# Designing a minibinder for a helix-two turn-helix domain

An arginine-rich surface poses a chemical puzzle: each arginine offers both a charged tip and a hydrocarbon stem, so should a binder meet it with an acid or a nonpolar group? The target here is an integration host factor-like helix-two turn-helix domain-containing protein from Dorea longicatena, and the binder has 90 residues. All structures and binding changes below are computed predictions, not observations.

Target sequence: MDYGRPPVLTEEERRVNTEKAIAARHRRAEVKQQLHDGKISLEDVLSMKDDPVVNRMKIEELIRALPGIGIAKATKIMEKLEIAPNRRIKGLGSIQSRNLIEYFQE

Starting binder: PISDEELMALVEDLAELLDKQGLNDIIDKMNFKEIANFLAKFLKEHGVDLSEEEVENVVETFLIMDFYEMDADDDDDDDDDDDDDDDEDQ

Each variant is built on and compared with the working design, the best so far. Substitutions are always in the binder.

## Helices 2 and 4 and the acidic tail

Q: Does Asp71→Met raise, lower or preserve binding?

A: It raises predicted binding. In helix 4, Asp71 has no steady contact, whereas Met packs against target Pro52, Val53 and Arg56 and hydrogen-bonds to Arg56 through its backbone. A nonpolar chain probably suits this partly hydrophobic patch. Binder Asp4, Leu7 and Met65 also gain contacts with target prolines. This becomes the working design.

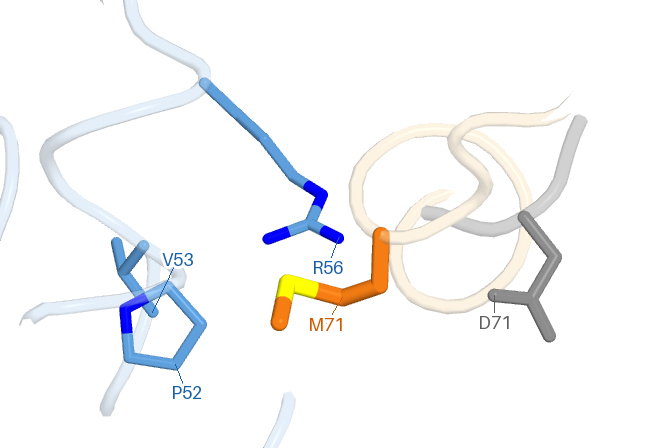
Asp71→Met beside target Pro52, Val53 and Arg56, with the old side chain gray, the new one orange and target residues blue. Only one of the repeated predictions is pictured each time, with dashes for its possible hydrogen bonds; the text follows the consensus of the predictions, so the two can differ.

Q: Does Asp28→Trp give better affinity than the working design has?

A: No, predicted affinity is far poorer. In helix 2, Asp28 packs against target Arg25 and forms a salt bridge with it. Trp keeps the packing and adds a backbone hydrogen bond to target His26, but cannot pair charges, a likely cause of the drop.

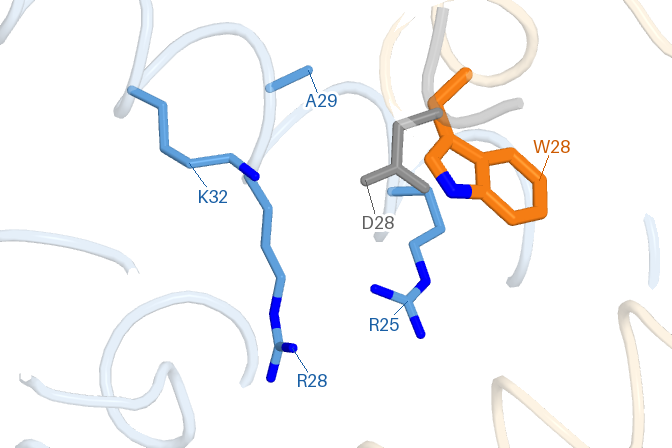
Asp28→Trp with target Arg25, Arg28, Ala29 and Lys32.

Q: Does Asp83→Glu favour binding or disfavour it?

A: Neither, the model suggests. Asp83, in helix 5 of the tail, has no steady contact. Glu comes near the like-charged target Glu82, at no evident cost.

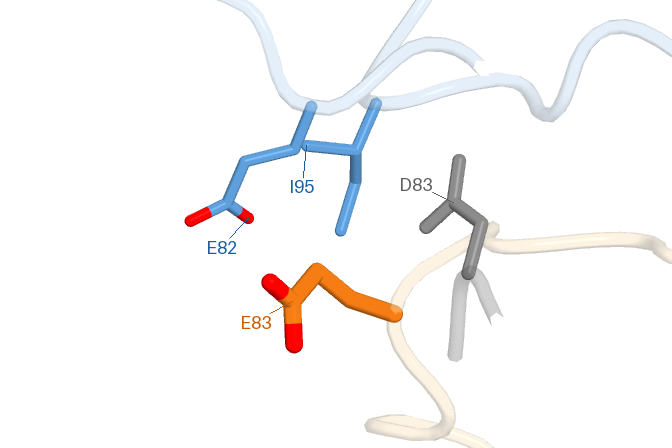
Asp83→Glu near target Glu82 and Ile95.

Q: Is the interaction likely to be reinforced by Glu12→Arg + Met70→Ala + Met71→Tyr + Asp76→Thr?

A: No, it is predicted to be undermined. Ala70 gives up methionine's packing on target Arg28, and its backbone hydrogen bond moves from Arg88 to Arg56. Tyr71 keeps its predecessor's contacts and adds a hydrogen bond to the target's Val53 backbone. Binder Arg12 and Thr76 make no steady contact, and Asp73 loses a salt bridge to target Arg56. Shrinking residue 70 may hurt, but no substitution is isolated.

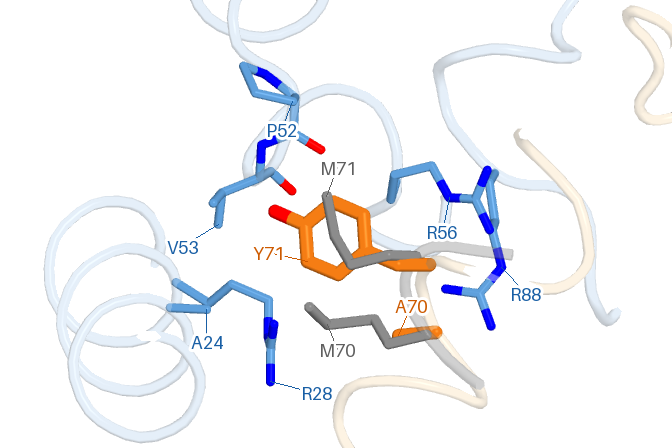
Met70→Ala + Met71→Tyr with target Arg28, Pro52, Val53, Arg56 and Arg88.

Q: Does Ile27→Gln raise, lower or preserve binding?

A: It lowers predicted binding. Either side chain in helix 2 only grazes target Arg25, so the contacts do not explain the loss.

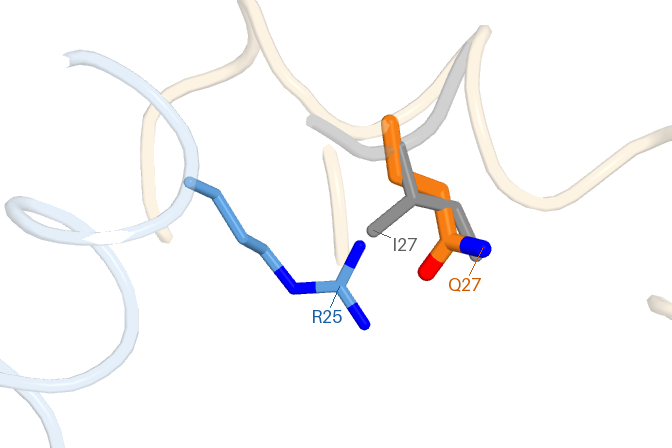
Ile27→Gln beside target Arg25.

Q: Does Phe67→Tyr improve affinity?

A: No, predicted affinity is about equal. Both rings lie against target Lys20, Ala21 and Ala24, and the added hydroxyl seems to be merely tolerated. Phe stays in helix 4.

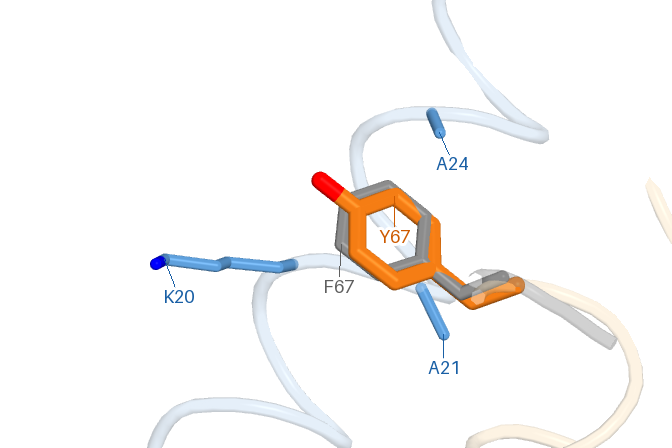
Phe67→Tyr against target Lys20, Ala21 and Ala24.

Q: Does Met70→Phe favour binding or disfavour it?

A: It favours binding in the model. Phe retains methionine's packing on target Arg28 and backbone hydrogen bond to Arg88, and also reaches Val53 and Arg56. The broad ring plausibly covers the valine and arginine stems more fully. Phe70 joins the working design.

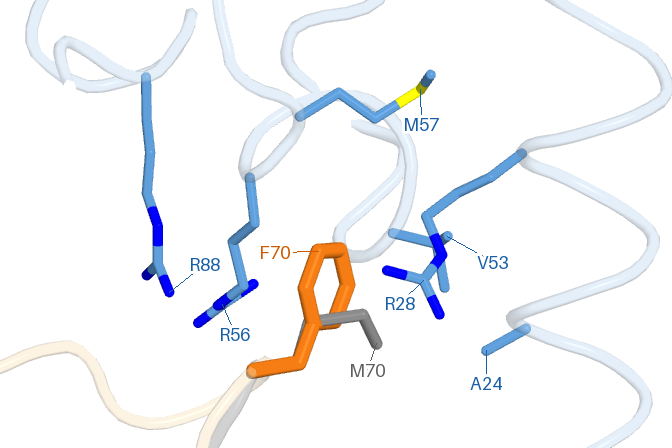
Met70→Phe among target Arg28, Val53, Arg56 and Arg88.

## Helices 1 and 2

Q: Is Met8→Lys likely to reinforce the interaction?

A: No, the prediction leaves it as is. In helix 1, Met8 rests on target Gly4, Arg5 and Pro6. Lys still packs on Gly4 and Pro6 and hydrogen-bonds to the Gly4 backbone, while binder Asp4 loses Pro6. These small changes may cancel.

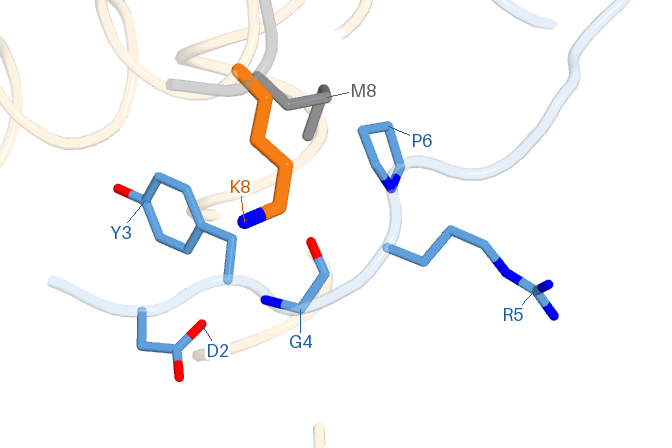
Met8→Lys beside target Gly4, Arg5 and Pro6.

Q: Does Asp28→Gln raise, lower or preserve binding?

A: It lowers predicted binding. Gln packs on target Arg25 and Ala29 and hydrogen-bonds to Lys32, but the Arg25 salt bridge disappears, as does binder Asn24's hydrogen bond to that arginine. With both Trp and Gln faring worse, the negative charge appears to matter.

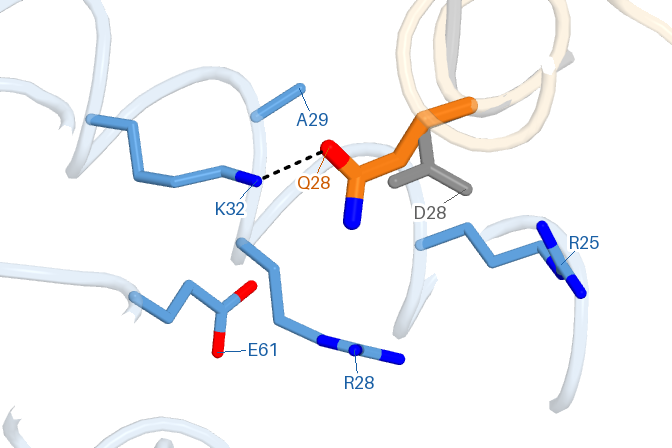
Asp28→Gln with target Arg25, Ala29 and Lys32.

Q: Does Met8→Ile give better affinity?

A: No, computed affinity is about equal. Ile covers target Gly4, Arg5 and Pro6 as Met does, with minor shifts elsewhere. This loop seems undemanding about the side chain it meets.

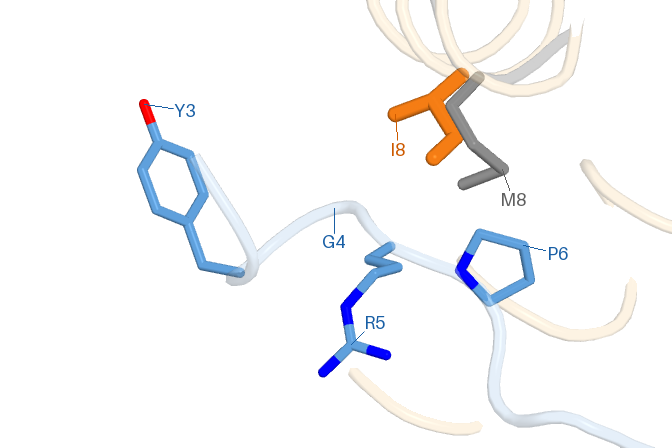
Met8→Ile beside target Gly4, Arg5 and Pro6.

## The tail and helix 4

Q: Does Asp81→Gln favour binding or disfavour it?

A: Neither, by prediction. Asp81, in the tail's loop, only brushes target Arg87, and Gln brushes Arg87 and Gly91. Such light contact probably contributes little.

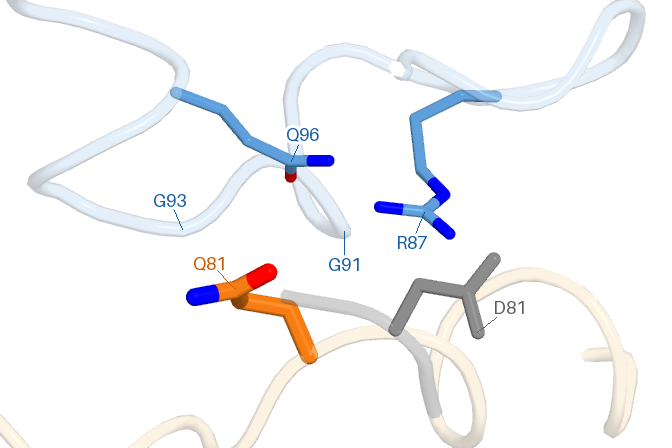
Asp81→Gln near target Arg87, Gly91, Gly93 and Gln96.

Q: Is the interaction likely to be reinforced by Glu60→Ile + Asp74→Thr + Glu88→Leu + Asp89→Phe?

A: Yes, it is predicted to be reinforced. In helix 4, Ile60 replaces a salt bridge to target Arg14 with packing, presumably along the stem, and binder Thr61 loses its hydrogen bond there. Thr74 grazes target Arg88, while Leu88 and Phe89 make no steady contact. Binder Asp76 and Asp77 gain contacts with target Arg87 and Lys90, respectively. No substitution can be credited alone, and all four enter the working design.

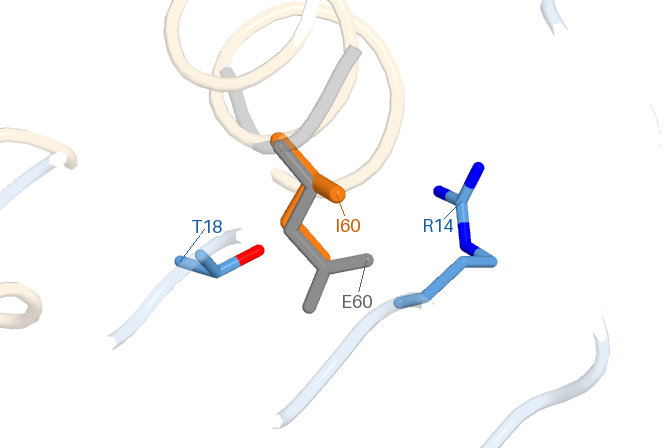
Glu60→Ile beside target Arg14 and Thr18.

Q: Does Phe67→Glu raise, lower or preserve binding?

A: It lowers predicted binding sharply. Glu gains a salt bridge to target Arg28 and still touches Ala21, but abandons Lys20 and Ala24, and binder Phe70 loses target Val53. Since Tyr is tolerated here, a ring covering the small alanines seems worth more than a charge pair.

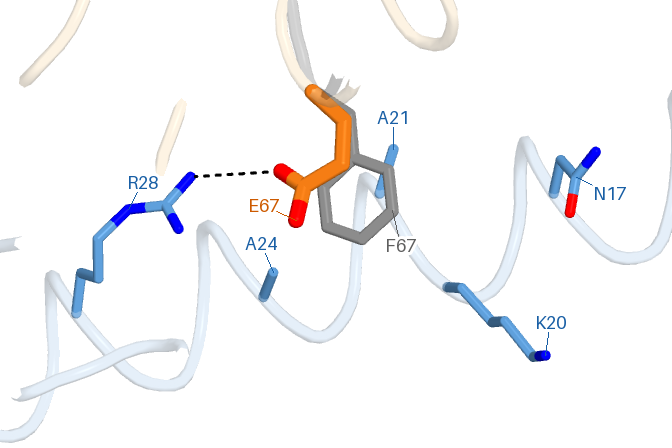
Phe67→Glu with target Lys20, Ala21, Ala24 and Arg28.

Q: Does Phe62→Arg + Leu63→Met + Asp81→Glu + Asp84→Tyr improve affinity?

A: No, predicted affinity is far poorer. Phe62 packs against target Arg25, whereas Arg puts a positive charge beside it. Met63 keeps leucine's contacts with target Ile22 and Arg25. Glu81 loses the hydrogen bonds that Asp81 now makes to target Gln96 and the Gly93 backbone, and Tyr84, like Asp, makes only glancing contact. Repulsion at Arg25 is a plausible cause, though it is not tested alone.

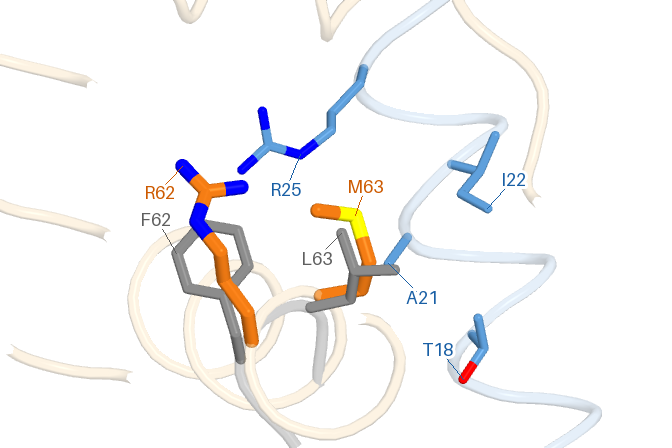
Phe62→Arg + Leu63→Met with target Thr18, Ala21, Ile22 and Arg25.

## Around the rim of the interface

Q: Does Asp75→Glu favour binding or disfavour it?

A: Neither, the model suggests. Both acids in this loop lack a steady partner, and binder Asp76 loses its backbone hydrogen bond to target Arg87 without apparent penalty.

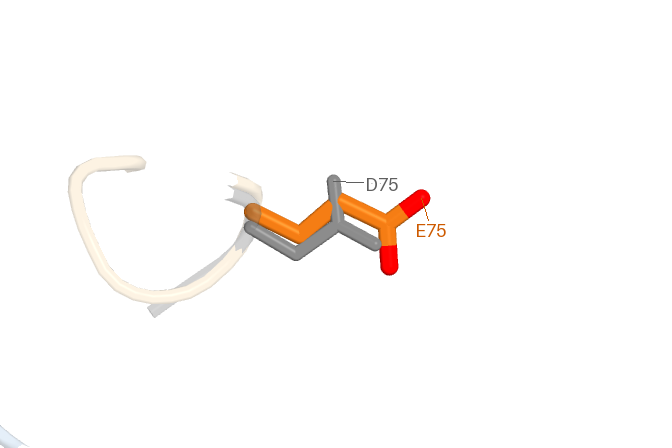
Asp75→Glu, with no target residue close enough to draw.

Q: Is Val48→Ile likely to reinforce the interaction?

A: No, it is expected to stay as is. This loop position has no steady target contact with either residue, so the extra carbon has nothing there to engage.

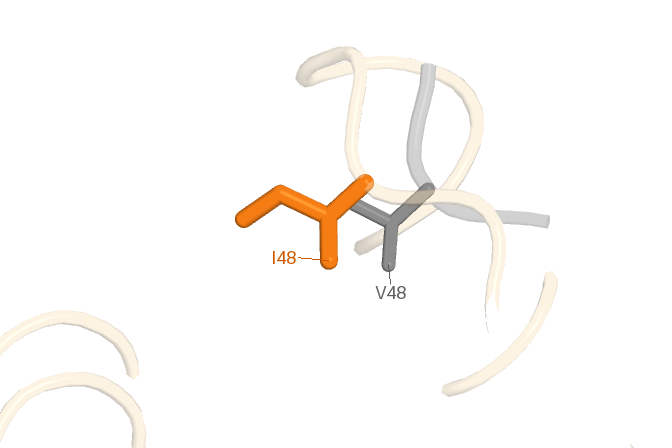
Val48→Ile, with no target residue close enough to draw.

Q: Does Glu69→Leu raise, lower or preserve binding?

A: It preserves predicted binding. In helix 4, Glu69 skims target Tyr3, while Leu packs on Met1. Contact with a possibly mobile chain end may be worth little.

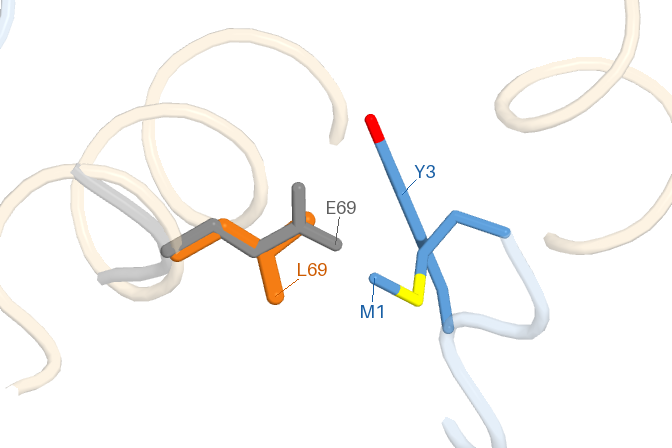
Glu69→Leu near target Met1 and Tyr3.

## What this target wants

The best design carries Glu60→Ile + Met70→Phe + Asp71→Met + Asp74→Thr + Glu88→Leu + Asp89→Phe. It is predicted to bind far better than the starting binder, with a confidently modelled interface.

Final binder: PISDEELMALVEDLAELLDKQGLNDIIDKMNFKEIANFLAKFLKEHGVDLSEEEVENVVITFLIMDFYEFMADTDDDDDDDDDDDDDLFQ

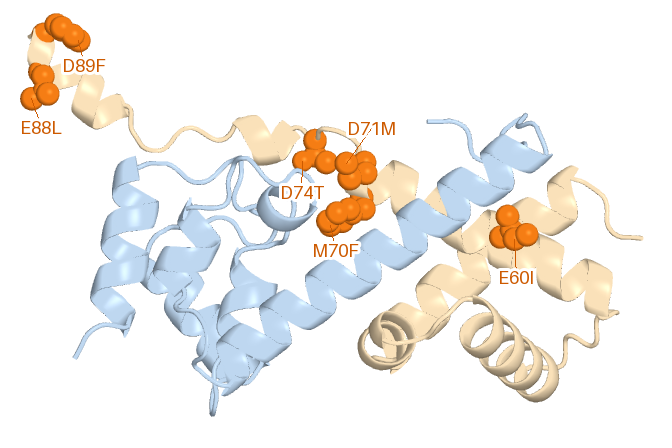
The final complex, with the target pale blue, the binder pale orange and side chains that differ from the start as orange spheres.

The predictions favour nonpolar coverage from binder helix 4: an aromatic ring at 67 over target Lys20, Ala21 and Ala24, Phe at 70 against Arg28, Val53 and Arg56, and Met at 71 beside Arg56. Ile60 against target Arg14 fits this pattern, though it is tested only in combination.

Around target Arg25, they favour keeping the acid at binder position 28, along with Ile27 and probably Phe62. Binder positions 8, 48, 69, 75 and 83 tolerate the substitutions tried but gain nothing from them. The changes to avoid are removing Asp28's charge, trading the ring at 67 for an acid and, less certainly, shrinking residue 70 or placing a positive charge beside target Arg25.